The target was a flavin-nucleotide-binding protein from Intrasporangiaceae, possibly a single domain of it.

Target sequence: MTTSPPPTDQLPESECWNLLRQGVIGRLAVVADDGPDIFPINYVVDHGSIVFRTAAGRKLSSSTGHPVAFEVDGYDDGDATAWSVVVRGHAHEIRDTDEVIEALALPLFPWHAGPKPRFMRIAAAAVTGRRLHVTGGFTRA

Starting minibinder, 67 residues: SREKRRRILRAIYKAVDKDPEDFDENREDYLRAYEEENGEELDDDDLDLIDQAVFLFKVLVRLRRAQ

Co-folded model of the target and the binder:
């Protein structure tokens, strides 16, 4: 594996975080014993991390962190570009009182109805992003 | 604001952690005391936050005491 200059379509990390702060739903990828799984989460960015509440908390409520990837993407009609940001790291349940207070203070709402007392945090170990020009006649109606 | 939400949550946690049954029985007194001490009124959004917080704080206190 060799080091090379970043591709020209690679986003700076600061722009990746700016894009993440604008989104509300992303895709969380996890590795379970029976293979990979992916599901949507409603999230907010908090100091270089991703915070979300989970209806699937039993699968992610382990006391040990789970390796995860989290992805958000979008499309800009104005200049026909698409972008994608991936956060890789480990997800942990927030159980510390001070952390729960900070999480409750975030502008986060449950994606599903009903009480969701569990908060999860993804500590970002790596953040990468790409932007590409969409060609070949794709147009949104 | 987030700063206001932090102030509210810290005060509520302190009250619930000290004596959750007294908080439940005297909720209005605790909220009035908060408003007087901080010169702030609690609107409907603040009250919704407090109710969510009390539920979670009771769970957290129970979990910590079980450890």
């Amino acid at each position: 594996m060799t080091t090379s200059p970043p591709p020209t379509d690679q986003l700076p990390e600061s722009e990746c975080w700016n894009l993440l702060r604008q989104g509300v739903i992303g895709r969380l990828a996890v590795v379970a014993d029976d293979g990979p799984d992916i599901f949507p989460i409603n999230y907010v960015v908090d100091h270089g991390s991703i915070v979300f509440r989970t209806a699937a908390g039993r699968k992610l409520s382990s006391s040990t962190g789970h390796p995860v990837a989290f992805e958000v993407d979008g499309y800009d009609d104005g200049d026909a570009t698409a972008w994608s940001v991936v956060v890789r790291g480990h997800a942990h349940e927030i159980r510390d009182t001070d952390e729960v207070i900070e999480a409750l203070a975030l502008p986060l709402f449950p994606w599903h109805a009903g009480p969701k007392p569990r908060f999860m945090r993804i500590a970002a170990a790596a953040v990468t992003g790409r932007r590409l020009h969409v060609t070949g006649g794709f147009t949104r109606a | 604001s987030r700063e206001k939400r932090r102030r509210i949550l810290r005060a509520i946690y302190k009250a619930v952690d000290k004596d959750p049954e007294d908080f439940d029985e005297n909720r209005e007194d605790y909220l009035r005391a908060y408003e007087e001490e901080n010169g702030e009124e609690l609107d409907d959004d603040d009250l919704d936050l407090i109710d969510q917080a009390v539920f979670l704080f009771k769970v957290l206190v129970r979990l910590r005491r079980a450890q």

The site centred on a target helix carrying the nonpolar V100, I101, L104 and A105, bordered by T97 and the acidic E102. Nearby loops and strands of the target added R53, E93, R95, W111, P117, R118 and F119. Binder helix 1 lay against the target helix, while binder helix 3 reached from V100 and L104 across to P117 and F119.

Every structure and every effect on binding described here was computed, and none was measured. Each trial was made from, and compared with, the best design so far, called the parent.

## Trial 1: L60A and R64L

With L60A and R64L in helix 3, predicted affinity was far lower. In the parent, L60 rested on target V100 and R64 grazed target T97. Alanine may have left a nonpolar gap, but the variant could not be placed reliably, and either substitution could have been responsible.

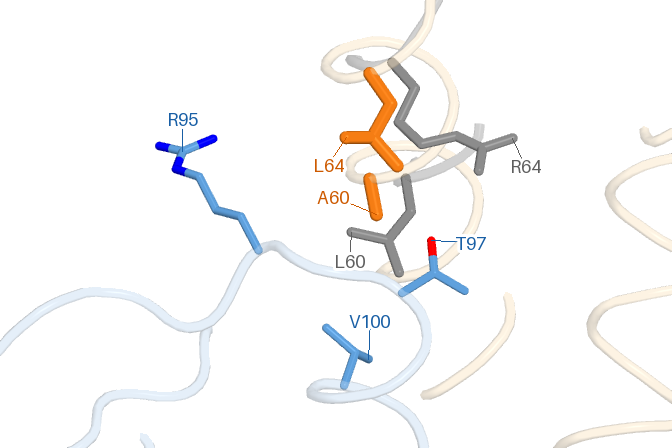
L60A and R64L near target R95, T97 and V100, with old side chains gray, new ones orange and target residues blue. Here and below, any dashes link polar atoms that lie close in one sampled model; the text goes by what most predictions agree on, which may be fewer bonds.

## Trial 2: R6L

R6L in helix 1 gave higher predicted affinity and was carried forward. Arginine had formed a salt bridge with target E102, whereas leucine lay against target I101, E102 and A105. Covering this largely nonpolar surface apparently outweighed the loss of both the salt bridge and binder R2's contact with target L106.

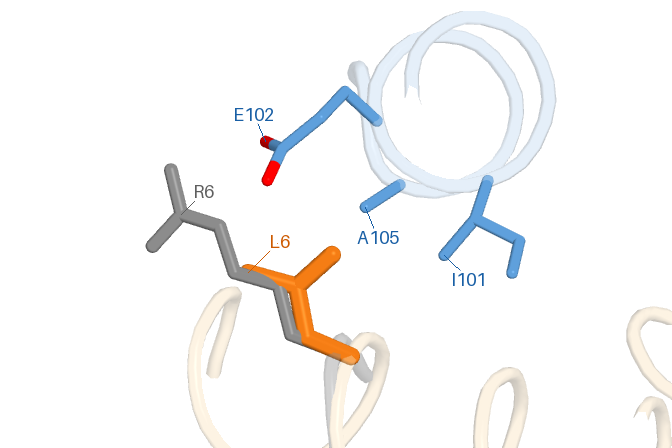
R6L beside target I101, E102 and A105.

## Trial 3: Y13Q and A53L

Y13Q in helix 1 and A53L in helix 3 together lowered predicted affinity sharply. Binder Y13 had covered target T97 and I101, and binder A53 had only just reached target L104. Lost ring packing or crowding by leucine could explain the drop, but there was no dependable bound model to inspect.

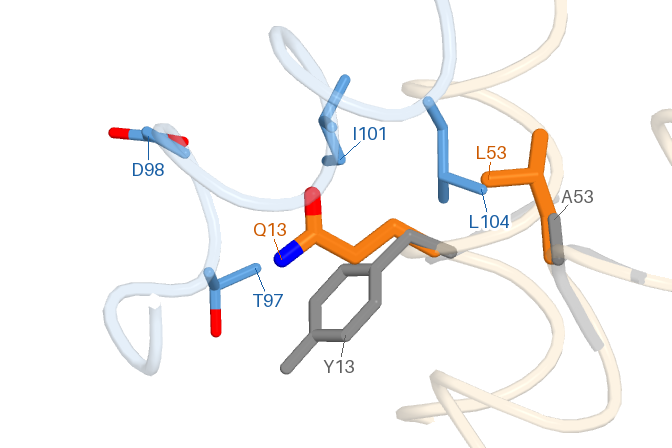
Y13Q and A53L, overlaid on the parent's pose, near target T97, I101 and L104.

## Trial 4: F55I and R64L

Pairing F55I with R64L in helix 3 made predicted affinity far lower. The parent's F55 sat against target P117, and R64 lightly touched target T97. The variant's placement was uncertain. R64L had now appeared in two large losses, which cast suspicion on it without isolating it.

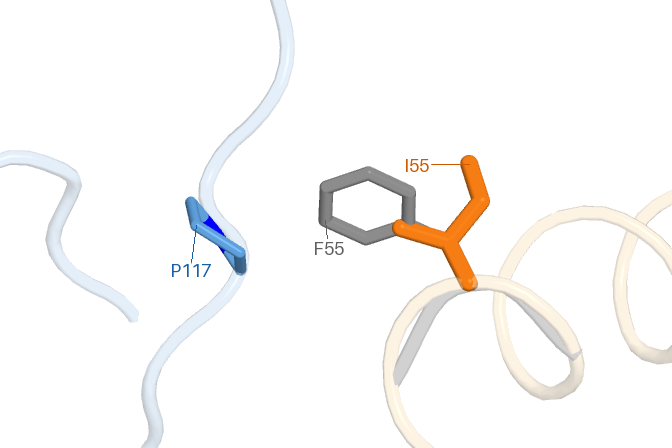
F55I, overlaid on the parent's pose, beside target P117.

## Trial 5: F55E and R64I

For F55E with R64I, predicted affinity was again much lower, and the parent stayed. No convincing complex emerged. A charged glutamate would probably be a poor partner for target P117, where F55 had rested, but this variant also removed the arginine near target T97.

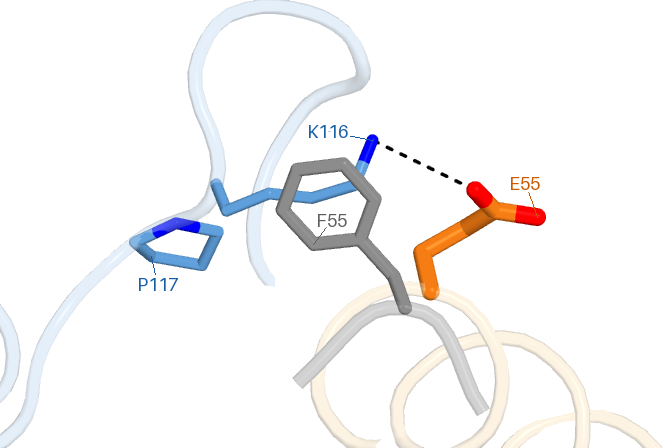
F55E near target K116 and P117.

## Trial 6: F55I and L56V

F55I combined with L56V gave far higher predicted affinity, and both entered the parent. I55 only brushed target P117, where the phenyl ring had packed. V56 kept leucine's contacts with target L104, P117 and F119 but no longer reached V100. Binder V59 now met target P117 and R118, and binder L63 met target R95, while binder R2 and R5 stopped packing against target A105.

The smaller side chains may have let helix 3 settle more fully onto the target, though neither could be credited alone. Since F55I was acceptable here, R64L looked the likelier problem in trial 4.

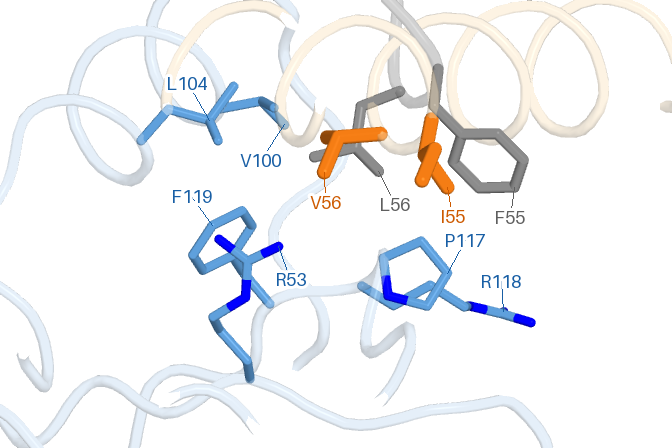
L56V and F55I among target V100, L104, P117, R118 and F119.

## Trial 7: R2A and L9K

After R2A and L9K in helix 1, predicted affinity fell steeply. R2 had paired with target E102, and L9 had covered target I101, L104 and A105. Burying lysine's charge in that nonpolar patch was a plausible cause, but the variant had no reliable placement, and losing the salt bridge may also have mattered.

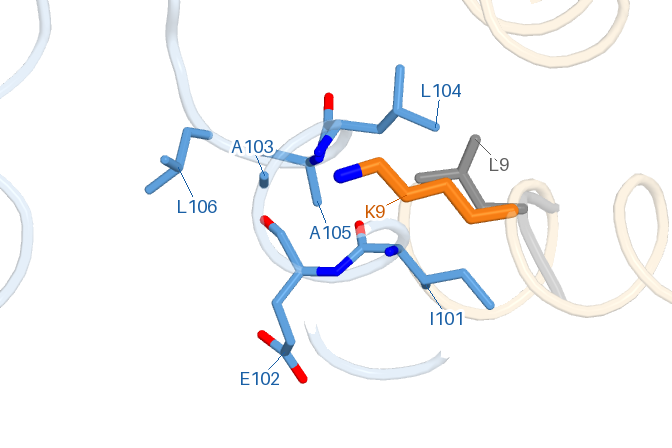
L9K, overlaid on the parent's pose, against target I101, L104 and A105.

## Trial 8: R2W and Y13F

R2W with Y13F left predicted affinity about the same, and neither was kept. W2 exchanged the salt bridge to target E102 for packing against E102 and A105. F13 touched target T97 as tyrosine had, and binder R64 gained a hydrogen bond to the backbone of target R95. Any gains and losses seemed to balance.

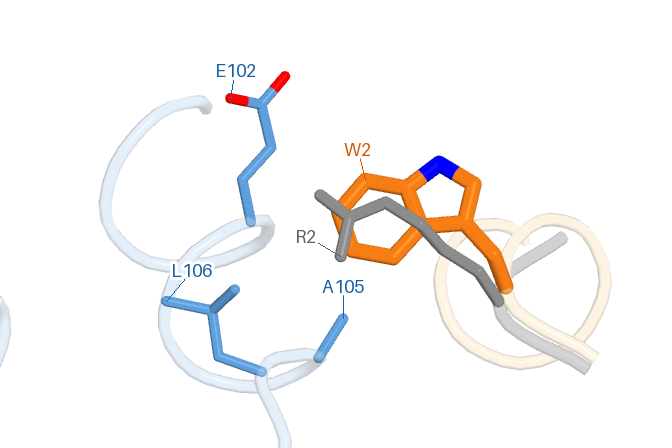
R2W near target E102, A105 and L106.

## Trial 9: Y13F and Q52Y

Predicted affinity hardly moved with Y13F and Q52Y. F13 reached target I101 as well as T97. In helix 3, Q52 had hydrogen-bonded to target R53, while Y52 lay against target R53, L104 and K116 and bonded to the K116 backbone. The contacts did not explain why this broader coverage brought no benefit.

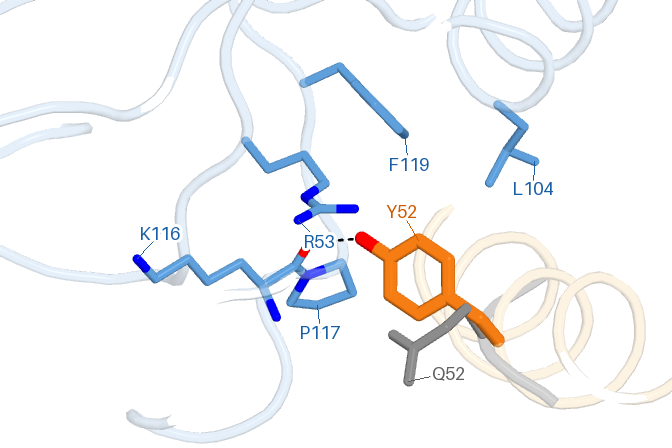
Q52Y among target R53, L104 and K116.

## Trial 10: R2K and L9Y

The substitutions R2K and L9Y produced no clear change in predicted affinity and were set aside. Y9 covered target I101, L104 and A105 as leucine had, so the patch had room for a ring. K2 touched target A105 in place of arginine's salt bridge to E102, and binder Q52 lost its hydrogen bond to target R53.

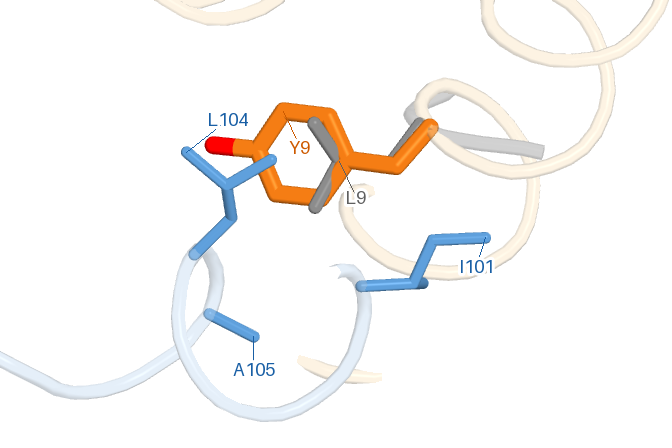
L9Y against target I101, L104 and A105.

## Trial 11: Y13S

Y13S alone left predicted affinity essentially unchanged. Tyrosine had leaned on target T97, and serine touched target I101 instead. The ring seemed dispensable in this parent, which pointed toward A53L as the trouble in trial 3, although that trial used glutamine and an earlier parent.

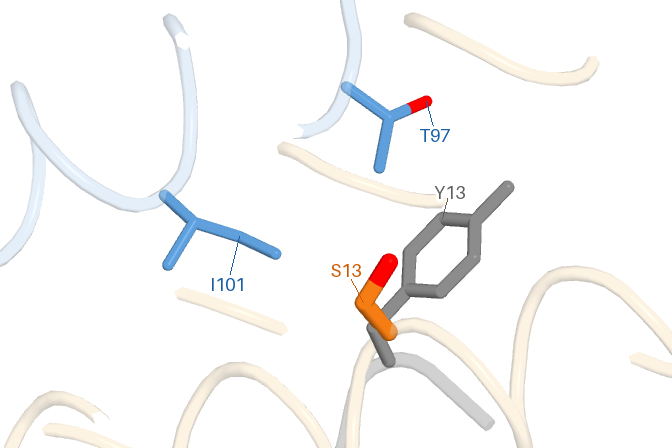
Y13S near target T97 and I101.

## Trial 12: L9Y and L63D

L9Y together with L63D raised predicted affinity, and this variant became the parent. Y9 retained leucine's contacts with target I101, L104 and A105. Near the end of helix 3, L63 had lain against target R95 and R118, whereas D63 formed a salt bridge with R118, despite sitting near the like charge of target E93. Binder Y13 gained a hydrogen bond to target T97, and binder Q52 lost its bond to target R53.

The neutral result with L9Y in trial 10 made the new salt bridge a reasonable explanation, but neither substitution was tested alone.

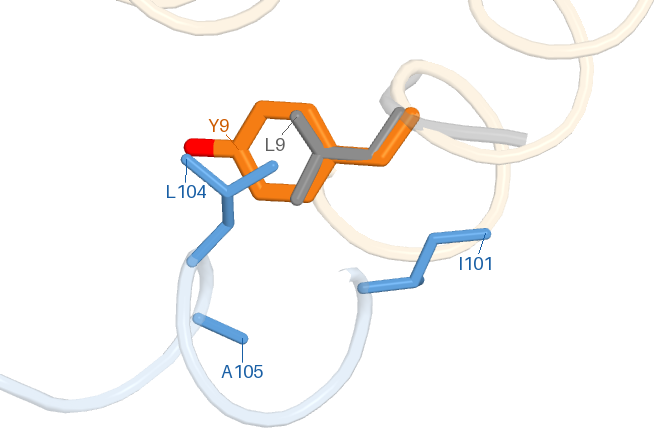
L9Y beside target I101, L104 and A105.

## Trial 13: R5K and Q52D

With R5K and Q52D, predicted affinity stayed level. In helix 1, R5 had hydrogen-bonded to the backbone of target A105, but lysine found no lasting partner. D52 traded glutamine's contact with target W111 for a salt bridge to target R53. The effects may have cancelled, or both may have been small.

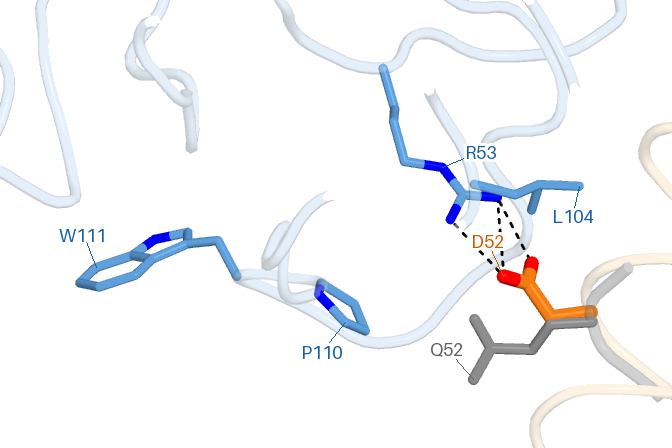
Q52D near target R53, P110 and W111.

## Trial 14: Y9K and V56F

Y9K and V56F resulted in far lower predicted affinity. Y9 had covered target I101, L104 and A105, and V56 had nestled among target L104, W111, P117 and F119. No trustworthy arrangement was found for the variant. Lysine at position 9 again accompanied a large loss, but phenylalanine could also have overfilled valine's space.

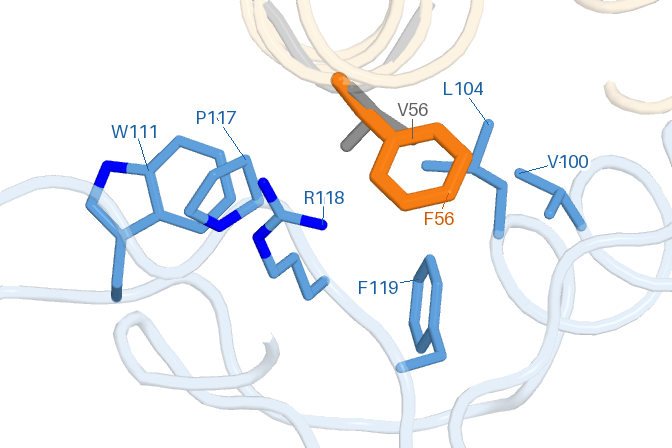
V56F, overlaid on the parent's pose, among target L104, W111, P117 and F119.

## Trial 15: L6I and Q52E

The variant carrying L6I and Q52E roughly matched the parent in predicted affinity. I6 kept target I101 and E102 but lost A105, against which binder R5 now packed. E52 stayed on target W111 and added a salt bridge to target R53. As in trial 13, that pairing came with no net gain.

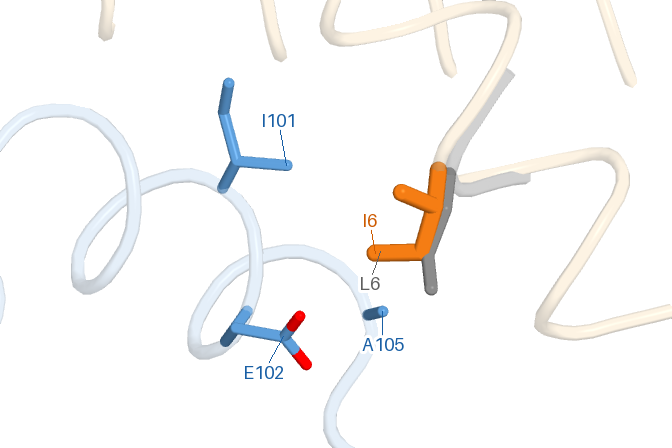
L6I beside target I101, E102 and A105.

## Trial 16: I55V

I55V made little difference to predicted affinity, so the parent was retained. Isoleucine had contacted target W111, and valine contacted both W111 and P117. Hydrogen bonds from binder R5 to the target A105 backbone and from binder Y13 to target T97 disappeared, perhaps offsetting the added packing.

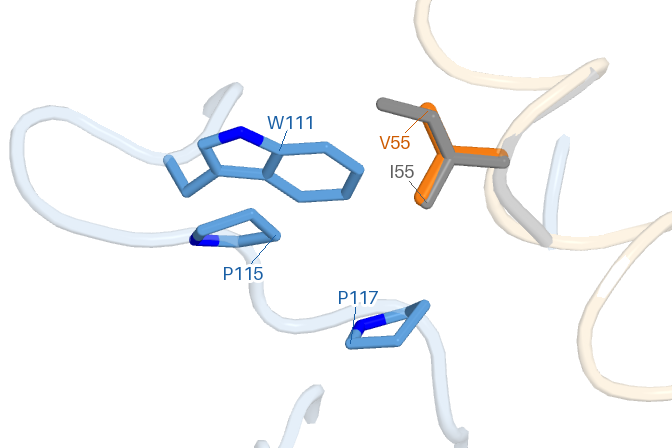
I55V near target W111, P115 and P117.

## The best design and the target's preferences

The best of the series was the trial 12 variant, carrying R6L, L9Y, F55I, L56V and L63D. Its predicted affinity was far higher than that of the start, and its interface was modelled with confidence.

Final sequence: SREKRLRIYRAIYKAVDKDPEDFDENREDYLRAYEEENGEELDDDDLDLIDQAVIVFKVLVRDRRAQ

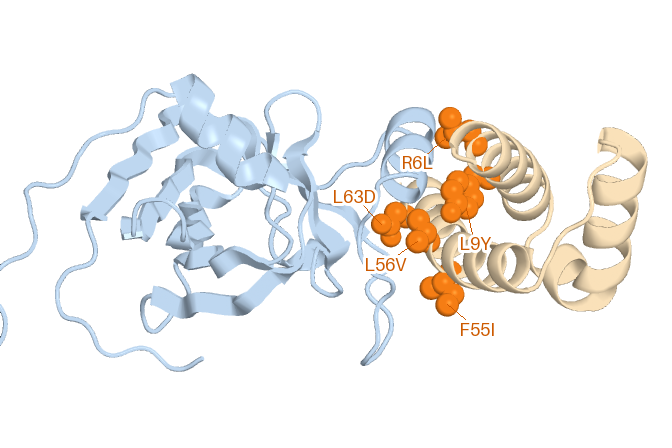
The whole final complex, with the target pale blue, the binder pale orange and side chains that differ from the start as orange spheres.

On binder helix 1, the predictions favored nonpolar cover for target I101, L104 and A105. Leucine outperformed arginine at position 6, where isoleucine was also tolerated, and leucine or tyrosine suited position 9.

On helix 3, they favored compact branched side chains at positions 55 and 56, facing the target patch around W111, P117 and F119. Binder A53, F57, V59 and L60 completed the packing. At the polar end, the best design placed an aspartate at 63 beside target R118 and kept R64, which hydrogen-bonded to target T97 and the R95 backbone.

Binder positions 2, 5, 13 and 52 accepted several substitutions without predicted benefit. The changes to avoid were lysine at 9, extra bulk at 53 or 56, glutamate at 55, alanine at 60 and aliphatic replacements for R64. Each was seen only alongside a second substitution, so these cautions remained inferences.